User: The target is the SET domain of mouse histone-lysine N-methyltransferase EHMT1.

Target sequence: ARLQLYRTQDMGWGVRSLQDIPLGTFVCEYVGELISDSEADVREEDSYLFDLDNKDGEVYCIDARFYGNVSRFINHHCEPNLVPVRVFMSHQDLRFPRIAFFSTRLIQAGEQLGFDYG

Starting antibody Fv: VH: EVQLVESGGGLVQPGGSLRLSCAASGFTFSGYDMNWVRQAPGKGLEWVGEIIAAVPTGTTHYAESVKGRFTISRDDSKNSLYLQMNSLKTEDTAVYYCARTALDDSDSSSIYTGIDPWGQGTTVTVSS VL: DIVMTQTPLSLSVTPGQPASISCKSSQSLVYKGVIGPLNWVLQKPGQSPQRLIYEASKRDSGVPDRFSGSGSGTDFTLKISRVEAEDVGVYYCMQILSSITFGQGTKLEIK

Folding the sequences together gives this model.
């Protein structure tokens, strides 16, 4: 989907869609640097960390601070129009799912994107 | 070629009203946030306000110096931006520029980067 | 409002010599990794303003490579490596992080 980083109503920054997005549509991936939990613990800035749950106590993160796309600027919303979904590609190590955002309803062109940070 | 042409400037007495227009061409007007910026004679640039093309359409922001007196509006069907100026003061004397939100599309996403281009300006003089 | 402070306010330069303009913001211009929400704008005599630099360091199309921008946080600099006669005008820094505010302007003249 075509997305834009823009200035929001409250003068912060957010991401909006440039097109109508139907319900249940892939919107974007949360892209960043794949790092270990121990590496994530020593980094000064954690605002862009997205935890990847895995088994056996191994925890990895995606850090979008320096390597990422516009999705790192998607704001929190209590009634979100996006949901993050873990995606496991063929021949992929199950410890390293990719994070895909899908729409939870029709999103109008110009509408701000949001998901529930949890 | 993106073009912005301001009009509606003139001489008005303090307390009066004036409406400025900006005619836009060369781009999809409804997809862009728009700005007004002014410059008093011999002085620097001062942002007046903006109107955002987001949903809901027509959200506006203003500099404190003009809040409550100025109203920005747009008509996407006419590719036009407007500035309604009420309760004018001598301090409002300036050249008024219309300016488009600038975007950087060099990456896979579109990023707001500032304002560009600017129009040629229209002069407002508030004097008794 | 974020106050932008430029120094110097006036600069007279011999052609071919470098020039440097400083811009300081009253608060950091870093927000959620938005890098350099800082522009430099030139207004040549009798003309409308035109953007030179965006994102603190990226030159607009058609801007000569003798112009360079740098800085982050609160401290930003515009440098002209070799001033030419066509560079005369008033230079403004401009932040876009929260509303838009401009520095006072730096008038560049040829000595």
């Amino acid at each position: 989907a075509r997305l834009q980083l823009y200035r929001t109503q409250d003068m912060g920054w957010g991401v909006r869609s440039l097109q109508d997005i139907p319900l249940g549509t892939f919107v974007c991936e949360y892209v960043g640097e794949l790092i270990s939990d121990s590496e994530a613990d020593v980094r000064e800035e954690d605002s862009y960390l997205f935890d990847l749950d895995n088994k056996d106590g191994e925890v990895y993160c995606i850090d979008a601070r320096f390597y990422g796309n516009v999705s790192r600027f998607i704001n929190h919303h209590c009634e979100p129009n996006l949901v993050p979904v873990r995606v496991f590609m063929s021949h992929q190590d199950l410890r390293f799912p990719r994070i895909a955002f899908f729409s939870t309803r029709l999103i109008q062109a110009g509408e701000q994107l949001g998901f529930d940070y949890g | 070629e993106v073009q912005l042409v301001e009009s509606g400037g003139g001489l008005v007495q303090p307390g009066g009203s004036l409406r400025l227009s900006c005619a836009a061409s060369g781009f999809t007007f409804s997809g862009y946030d728009m700005n007004w910026v002014r410059q008093a004679p011999g002085k620097g640039l001062e942002w007046v306000g903006e109107i955002i093309a987001a949903v809901p359409t027509g959200t506006t922001h203003y500099a404190e110096s003009v809040k409550g007196r100025f109203t920005i509006s747009r008509d996407d069907s006419k590719n036009s931006l407007y500035l309604q100026m009420n309760s004018l003061k001598t301090e409002d004397t300036a050249v008024y520029y219309c300016a488009r939100t600038a975007l950087d599309d060099s990456d896979s996403s579109s990023i707001y980067t500032g304002i560009d281009p600017w129009g040629q300006g229209t002069t407002v003089t508030v004097s008794s | 409002d974020i106050v932008m402070t430029q120094t110097p306010l006036s600069l007279s330069v011999t052609p071919g010599q470098p020039a440097s303009i400083s811009c300081k913001s009253s608060q950091s211009l870093v927000y959620k990794g938005v890098i350099g929400p800082l522009n430099w704008v030139l207004q040549k005599p009798g003309q409308s303003p035109q953007r030179l630099i965006y994102e603190a360091s990226k030159r607009d199309s058609g801007v000569p490579d003798r112009f360079s921008g740098s800085g982050s946080g609160t401290d930003f600099t515009l440098k002209i490596s070799r001033v030419e006669a066509e560079d005369v005008g008033v230079y403004y820094c401009m932040q876009i992080l929260s509303s838009i505010t401009f520095g006072q302007g730096t008038k560049l003249e040829i000595k």

Reply: All structures and binding effects discussed here are computed predictions, and none comes from a laboratory measurement.

User: With each chain numbered sequentially, does heavy-chain S109V render the binder less effective at binding the target?

Reply: No, it is predicted to be more effective. In CDR-H3, Ser109 rests against the target's Val70, while valine also reaches target Leu3 and Gln4. Its branched, nonpolar side chain plausibly suits this largely hydrophobic patch. Nearby, heavy-chain Ser108 gains backbone hydrogen bonds to target Arg2 and Leu3, although heavy-chain Tyr112 loses its backbone bond to target Leu5. This variant becomes the current lead.

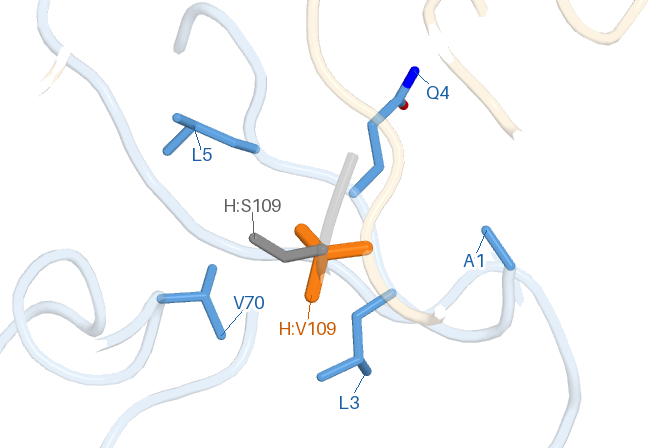
Heavy-chain S109V, with the old side chain gray, the new one orange, and target residues including Leu3, Gln4 and Val70 blue. These views use one predicted model apiece and draw its polar contacts as dashes; the text goes by what most predictions agree on, which may be fewer bonds.

User: True or false: the light-chain I96K variant would outperform the current lead.

Reply: False, it is predicted to underperform badly. Ile96, in CDR-L3, hydrogen-bonds through its backbone to target Arg7. With lysine, the antibody cannot be placed reliably on the target, so the new contacts are unknown. A positive charge so near Arg7 may be repelled. Ile96 stays.

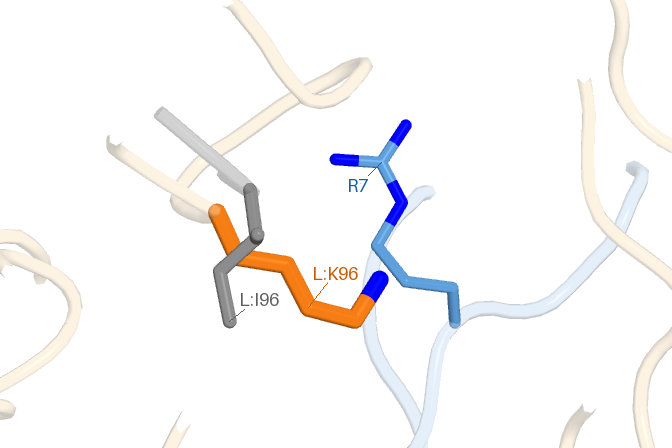
Light-chain I96K beside target Arg7.

User: Would heavy-chain D105F make the binder better?

Reply: Probably not; it looks worse in the prediction. Asp105 in CDR-H3 only grazes target Ala1, and phenylalanine merely brushes Ala1 and Leu18. Heavy-chain Ser110 also trades packing on target Gln4 for a hydrogen bond. These contacts do not clearly explain the decline, though leaving an aromatic ring exposed could be costly. Asp105 is retained.

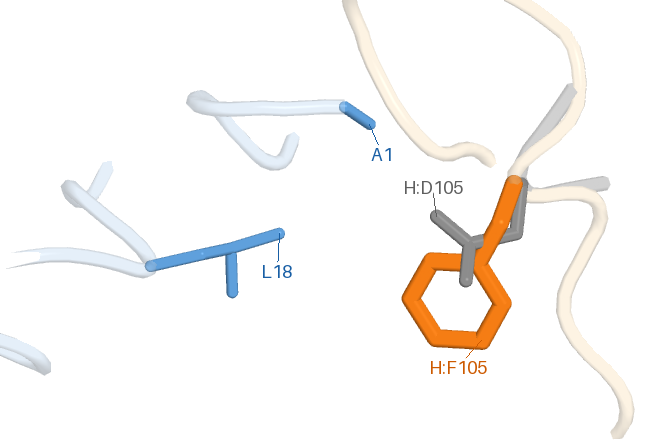
Heavy-chain D105F with target Ala1 and Leu18.

User: Does the variant with heavy-chain S110D and light-chain K32G represent an improvement in binding?

Reply: No, a large predicted regression, so neither is kept. Heavy-chain Ser110 pairs its backbone with the target strand at Leu3 and Leu5 and packs against Gln4. Light-chain Lys32, in CDR-L1, lies against target Tyr48, Arg72 and Phe73. The variant yields no dependable bound structure. Aspartate may disturb the strand pairing, and glycine removes a packing side chain, but their effects cannot be separated.

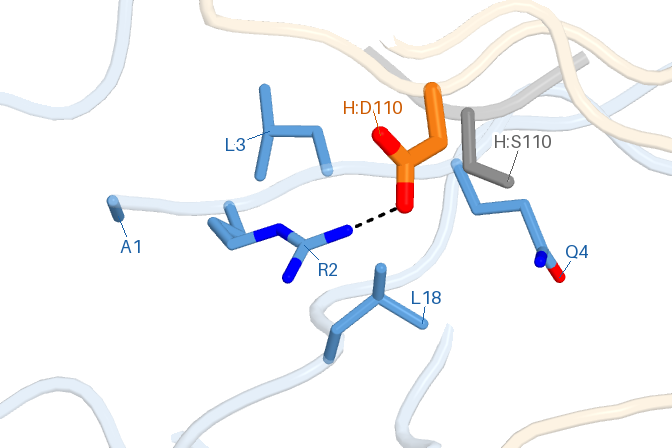
Heavy-chain S110D with target residues including Arg2, Leu3 and Gln4.

User: Is heavy-chain A53I with light-chain V34L a neutral change as far as binding goes?

Reply: No, it is predicted to be beneficial. Heavy-chain position 53, in CDR-H2, keeps its backbone hydrogen bond to target Arg16. Light-chain Val34 touches target Phe73, whereas the longer leucine spans Phe73 and Trp13. Heavy-chain Ile52 and Val55 also pick up contacts with target Tyr6 and Gln108, respectively, while some hydrogen bonding elsewhere is lost. Fuller nonpolar packing may explain the gain, though neither substitution can take sole credit. Both enter the current lead.

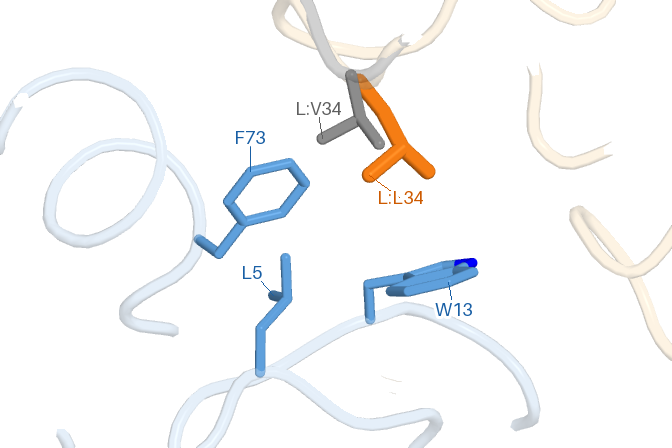
Light-chain V34L with target Leu5, Trp13 and Phe73.

User: In what direction, if any, would heavy-chain D107S with light-chain K32R move binding?

Reply: No direction; predicted binding stays about where it is. Heavy-chain position 107 has no lasting target contact with either residue. Light-chain Lys32 touches target Phe73 in the current lead, and arginine adds packing on Tyr48 and hydrogen bonds to Arg72 and Asn75. Those extra contacts bring no evident advantage, so the current lead stands.

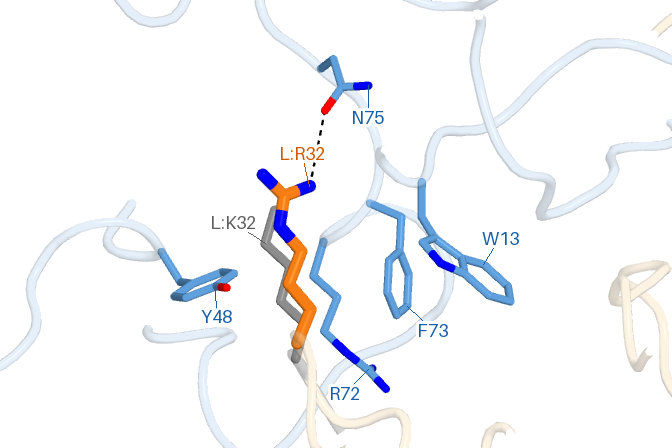
Light-chain K32R with target residues including Tyr48, Arg72, Phe73 and Asn75.

User: Does heavy-chain I52Q with light-chain S99L render the binder less effective?

Reply: Yes, it is predicted to be far less effective. Heavy-chain Ile52 packs against target Tyr6, while glutamine instead hydrogen-bonds to Arg16 and the Arg7 backbone. Neighboring heavy-chain Val55 loses contact with target Gln108 and Gly110. Light-chain Leu99 keeps serine's backbone bond to target Arg7 and adds contact with Met11. Disrupted CDR-H2 packing is a plausible cause, but the leucine may contribute. Both are dropped.

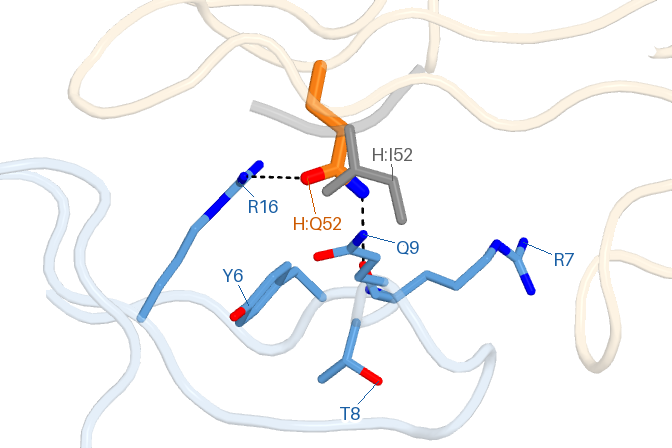
Heavy-chain I52Q with target residues including Tyr6, Arg7 and Arg16.

User: True or false: the heavy-chain S108E variant would outperform the current lead.

Reply: False, the two are expected to roughly tie. Serine and glutamate alike only skim target Ala1, Arg2 and Leu3, and no salt bridge forms with the arginine. This CDR-H3 side chain seems peripheral. Ser108 remains.

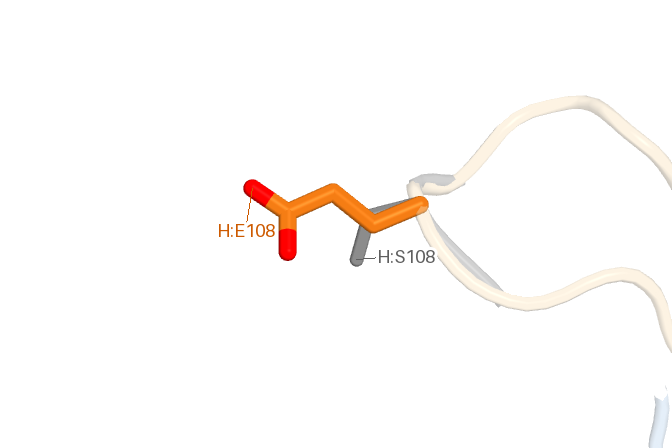
Heavy-chain S108E, with no target residue near enough to be drawn.

User: Would heavy-chain D33R and V55Y together make the binder better?

Reply: Probably not; the prediction is much worse. Asp33 in CDR-H1 forms a salt bridge with target Arg16, and Val55 nestles against target Gln108, Gly110 and Glu111. No trustworthy complex emerges for the variant. Arginine would set like charges face to face, and tyrosine may be too bulky for valine's place, so either could be responsible. Neither is carried forward.

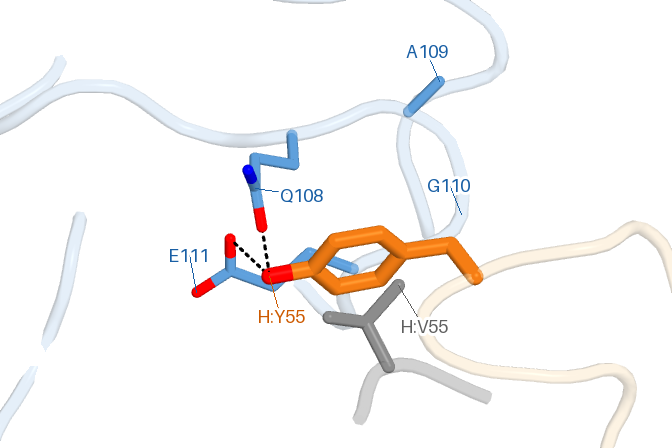
Heavy-chain V55Y with target Gln108, Ala109, Gly110 and Glu111.

User: Does the variant with light-chain Y31F and K32D represent an improvement in binding?

Reply: No, the computed result is a steep regression. Tyr31 contacts target Trp13 and Phe73, but phenylalanine retains only Phe73. Asp32 exchanges lysine's packing on target Phe73 for a salt bridge with Arg72. Light-chain Leu34 also loses target Trp13, and heavy-chain Tyr112 loses its hydrogen bond to target Arg7. The new charge pair apparently cannot offset the looser fit around Trp13. The current lead is unchanged.

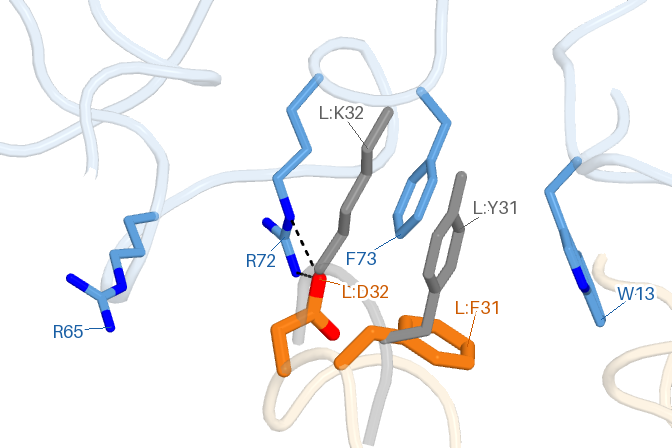
Light-chain Y31F and K32D with target Trp13, Arg65, Arg72 and Phe73.

User: Are light-chain K32F and S99R, taken together, neutral for binding?

Reply: No, they are predicted to be detrimental. Where Lys32 meets target Phe73, phenylalanine lies against Phe66, Tyr67, Gly68 and Arg72. Arg99 touches target Met11 but lacks serine's backbone bond to Arg7. Heavy-chain Leu103 also loses its packing on target Gln4, suggesting a broader shift in how the antibody sits. Both substitutions are set aside.

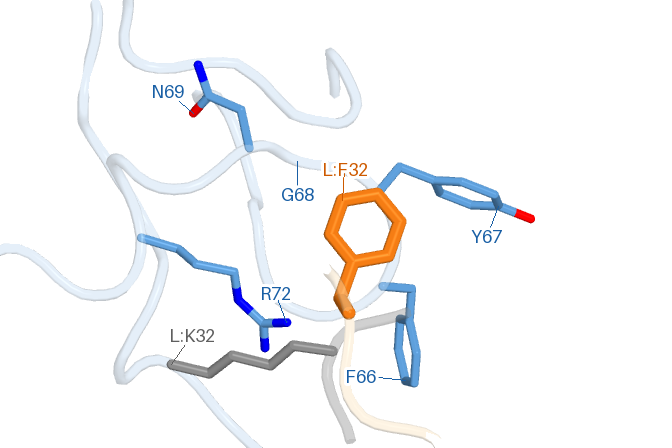
Light-chain K32F, with the old binder laid onto the new pose, near target residues including Phe66, Tyr67, Gly68 and Arg72.

User: In what direction, if any, would heavy-chain D33W move binding?

Reply: Sharply downward, according to the prediction. Tryptophan cannot reproduce aspartate's salt bridge with target Arg16, and the variant has no convincing docked arrangement. Because this substitution comes alone, it points to a need for a small acidic side chain here, consistent with the earlier variant containing D33R. Asp33 stays.

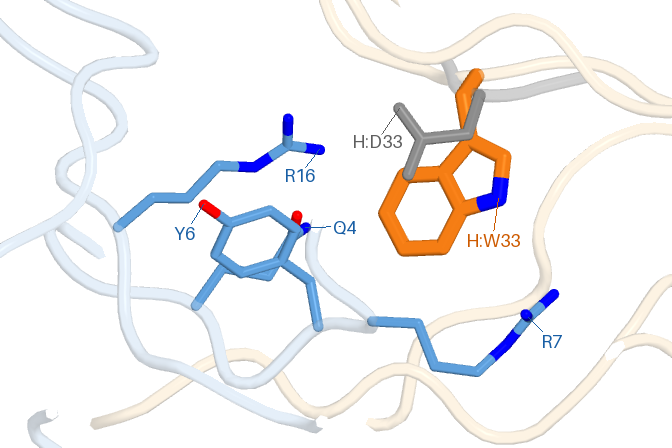
Heavy-chain D33W with target Gln4, Tyr6, Arg7 and Arg16.

User: Does heavy-chain L103Y render the binder less effective?

Reply: No, it is modelled as more effective. Leu103 in CDR-H3 leans on target Gln4. Tyrosine preserves that contact and adds a hydrogen bond to target Arg16, probably because its ring supplies packing surface while its hydroxyl reaches a polar partner. L103Y joins the current lead.

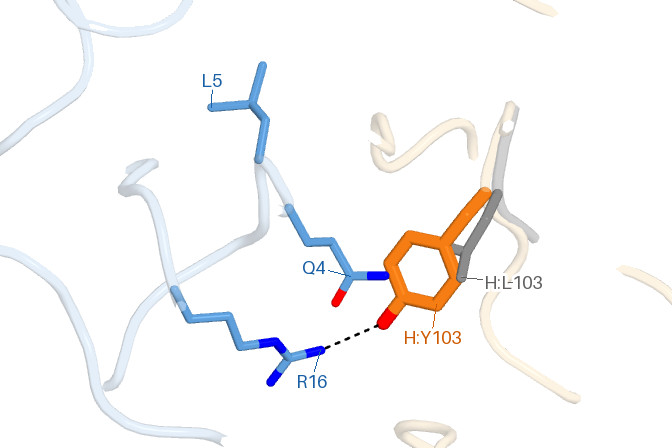
Heavy-chain L103Y with target Gln4, Leu5 and Arg16.

User: True or false: the light-chain S99T variant would outperform the current lead.

Reply: False, they are predicted to be about level. In the current lead, Ser99 makes a backbone hydrogen bond to target Arg7 and contacts Met11. Threonine does the same, and its extra methyl group appears to add little. Ser99 is kept.

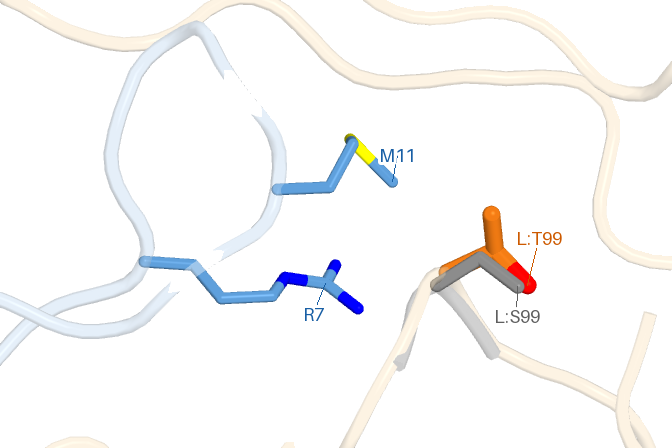
Light-chain S99T with target Arg7 and Met11.

User: Which variant ranks best overall?

Reply: The one carrying heavy-chain A53I, L103Y and S109V with light-chain V34L. It is predicted to bind far better than the starting antibody, with moderate confidence in its modelled interface.

Its sequence: VH: EVQLVESGGGLVQPGGSLRLSCAASGFTFSGYDMNWVRQAPGKGLEWVGEIIIAVPTGTTHYAESVKGRFTISRDDSKNSLYLQMNSLKTEDTAVYYCARTAYDDSDSVSIYTGIDPWGQGTTVTVSS VL: DIVMTQTPLSLSVTPGQPASISCKSSQSLVYKGLIGPLNWVLQKPGQSPQRLIYEASKRDSGVPDRFSGSGSGTDFTLKISRVEAEDVGVYYCMQILSSITFGQGTKLEIK

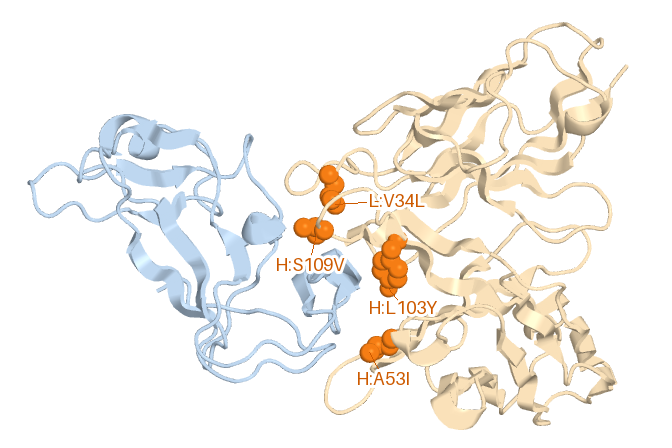
The whole final complex, with the target pale blue, the binder pale orange, and side chains that differ from the start as orange spheres.

User: What does this target want from a binder?

Reply: The predictions favor a CDR-H3 that pairs with the target's Leu3 to Leu5 strand through the backbones of heavy-chain Ser110 and Tyr112, with a nonpolar valine at 109 beside target Val70. They also favor polar partners for the target's arginines: heavy-chain Asp33 and Tyr103 for Arg16, and heavy-chain Glu50 and Tyr112 for Arg7.

The target's aromatic residues appear to want hydrophobic cover, from light-chain Tyr31 and Leu34 over Trp13 and Phe73, and from heavy-chain Ile52 against Tyr6, although that evidence comes from paired substitutions. Heavy-chain 107 and 108 look tolerant, and serine or threonine serves at light-chain 99.

The predictions argue against losing the acid at heavy-chain 33, placing lysine at light-chain 96, or putting phenylalanine at peripheral heavy-chain 105. They also disfavor variants that give up packing on the target's aromatic rings, even when a new hydrogen bond or salt bridge appears in return.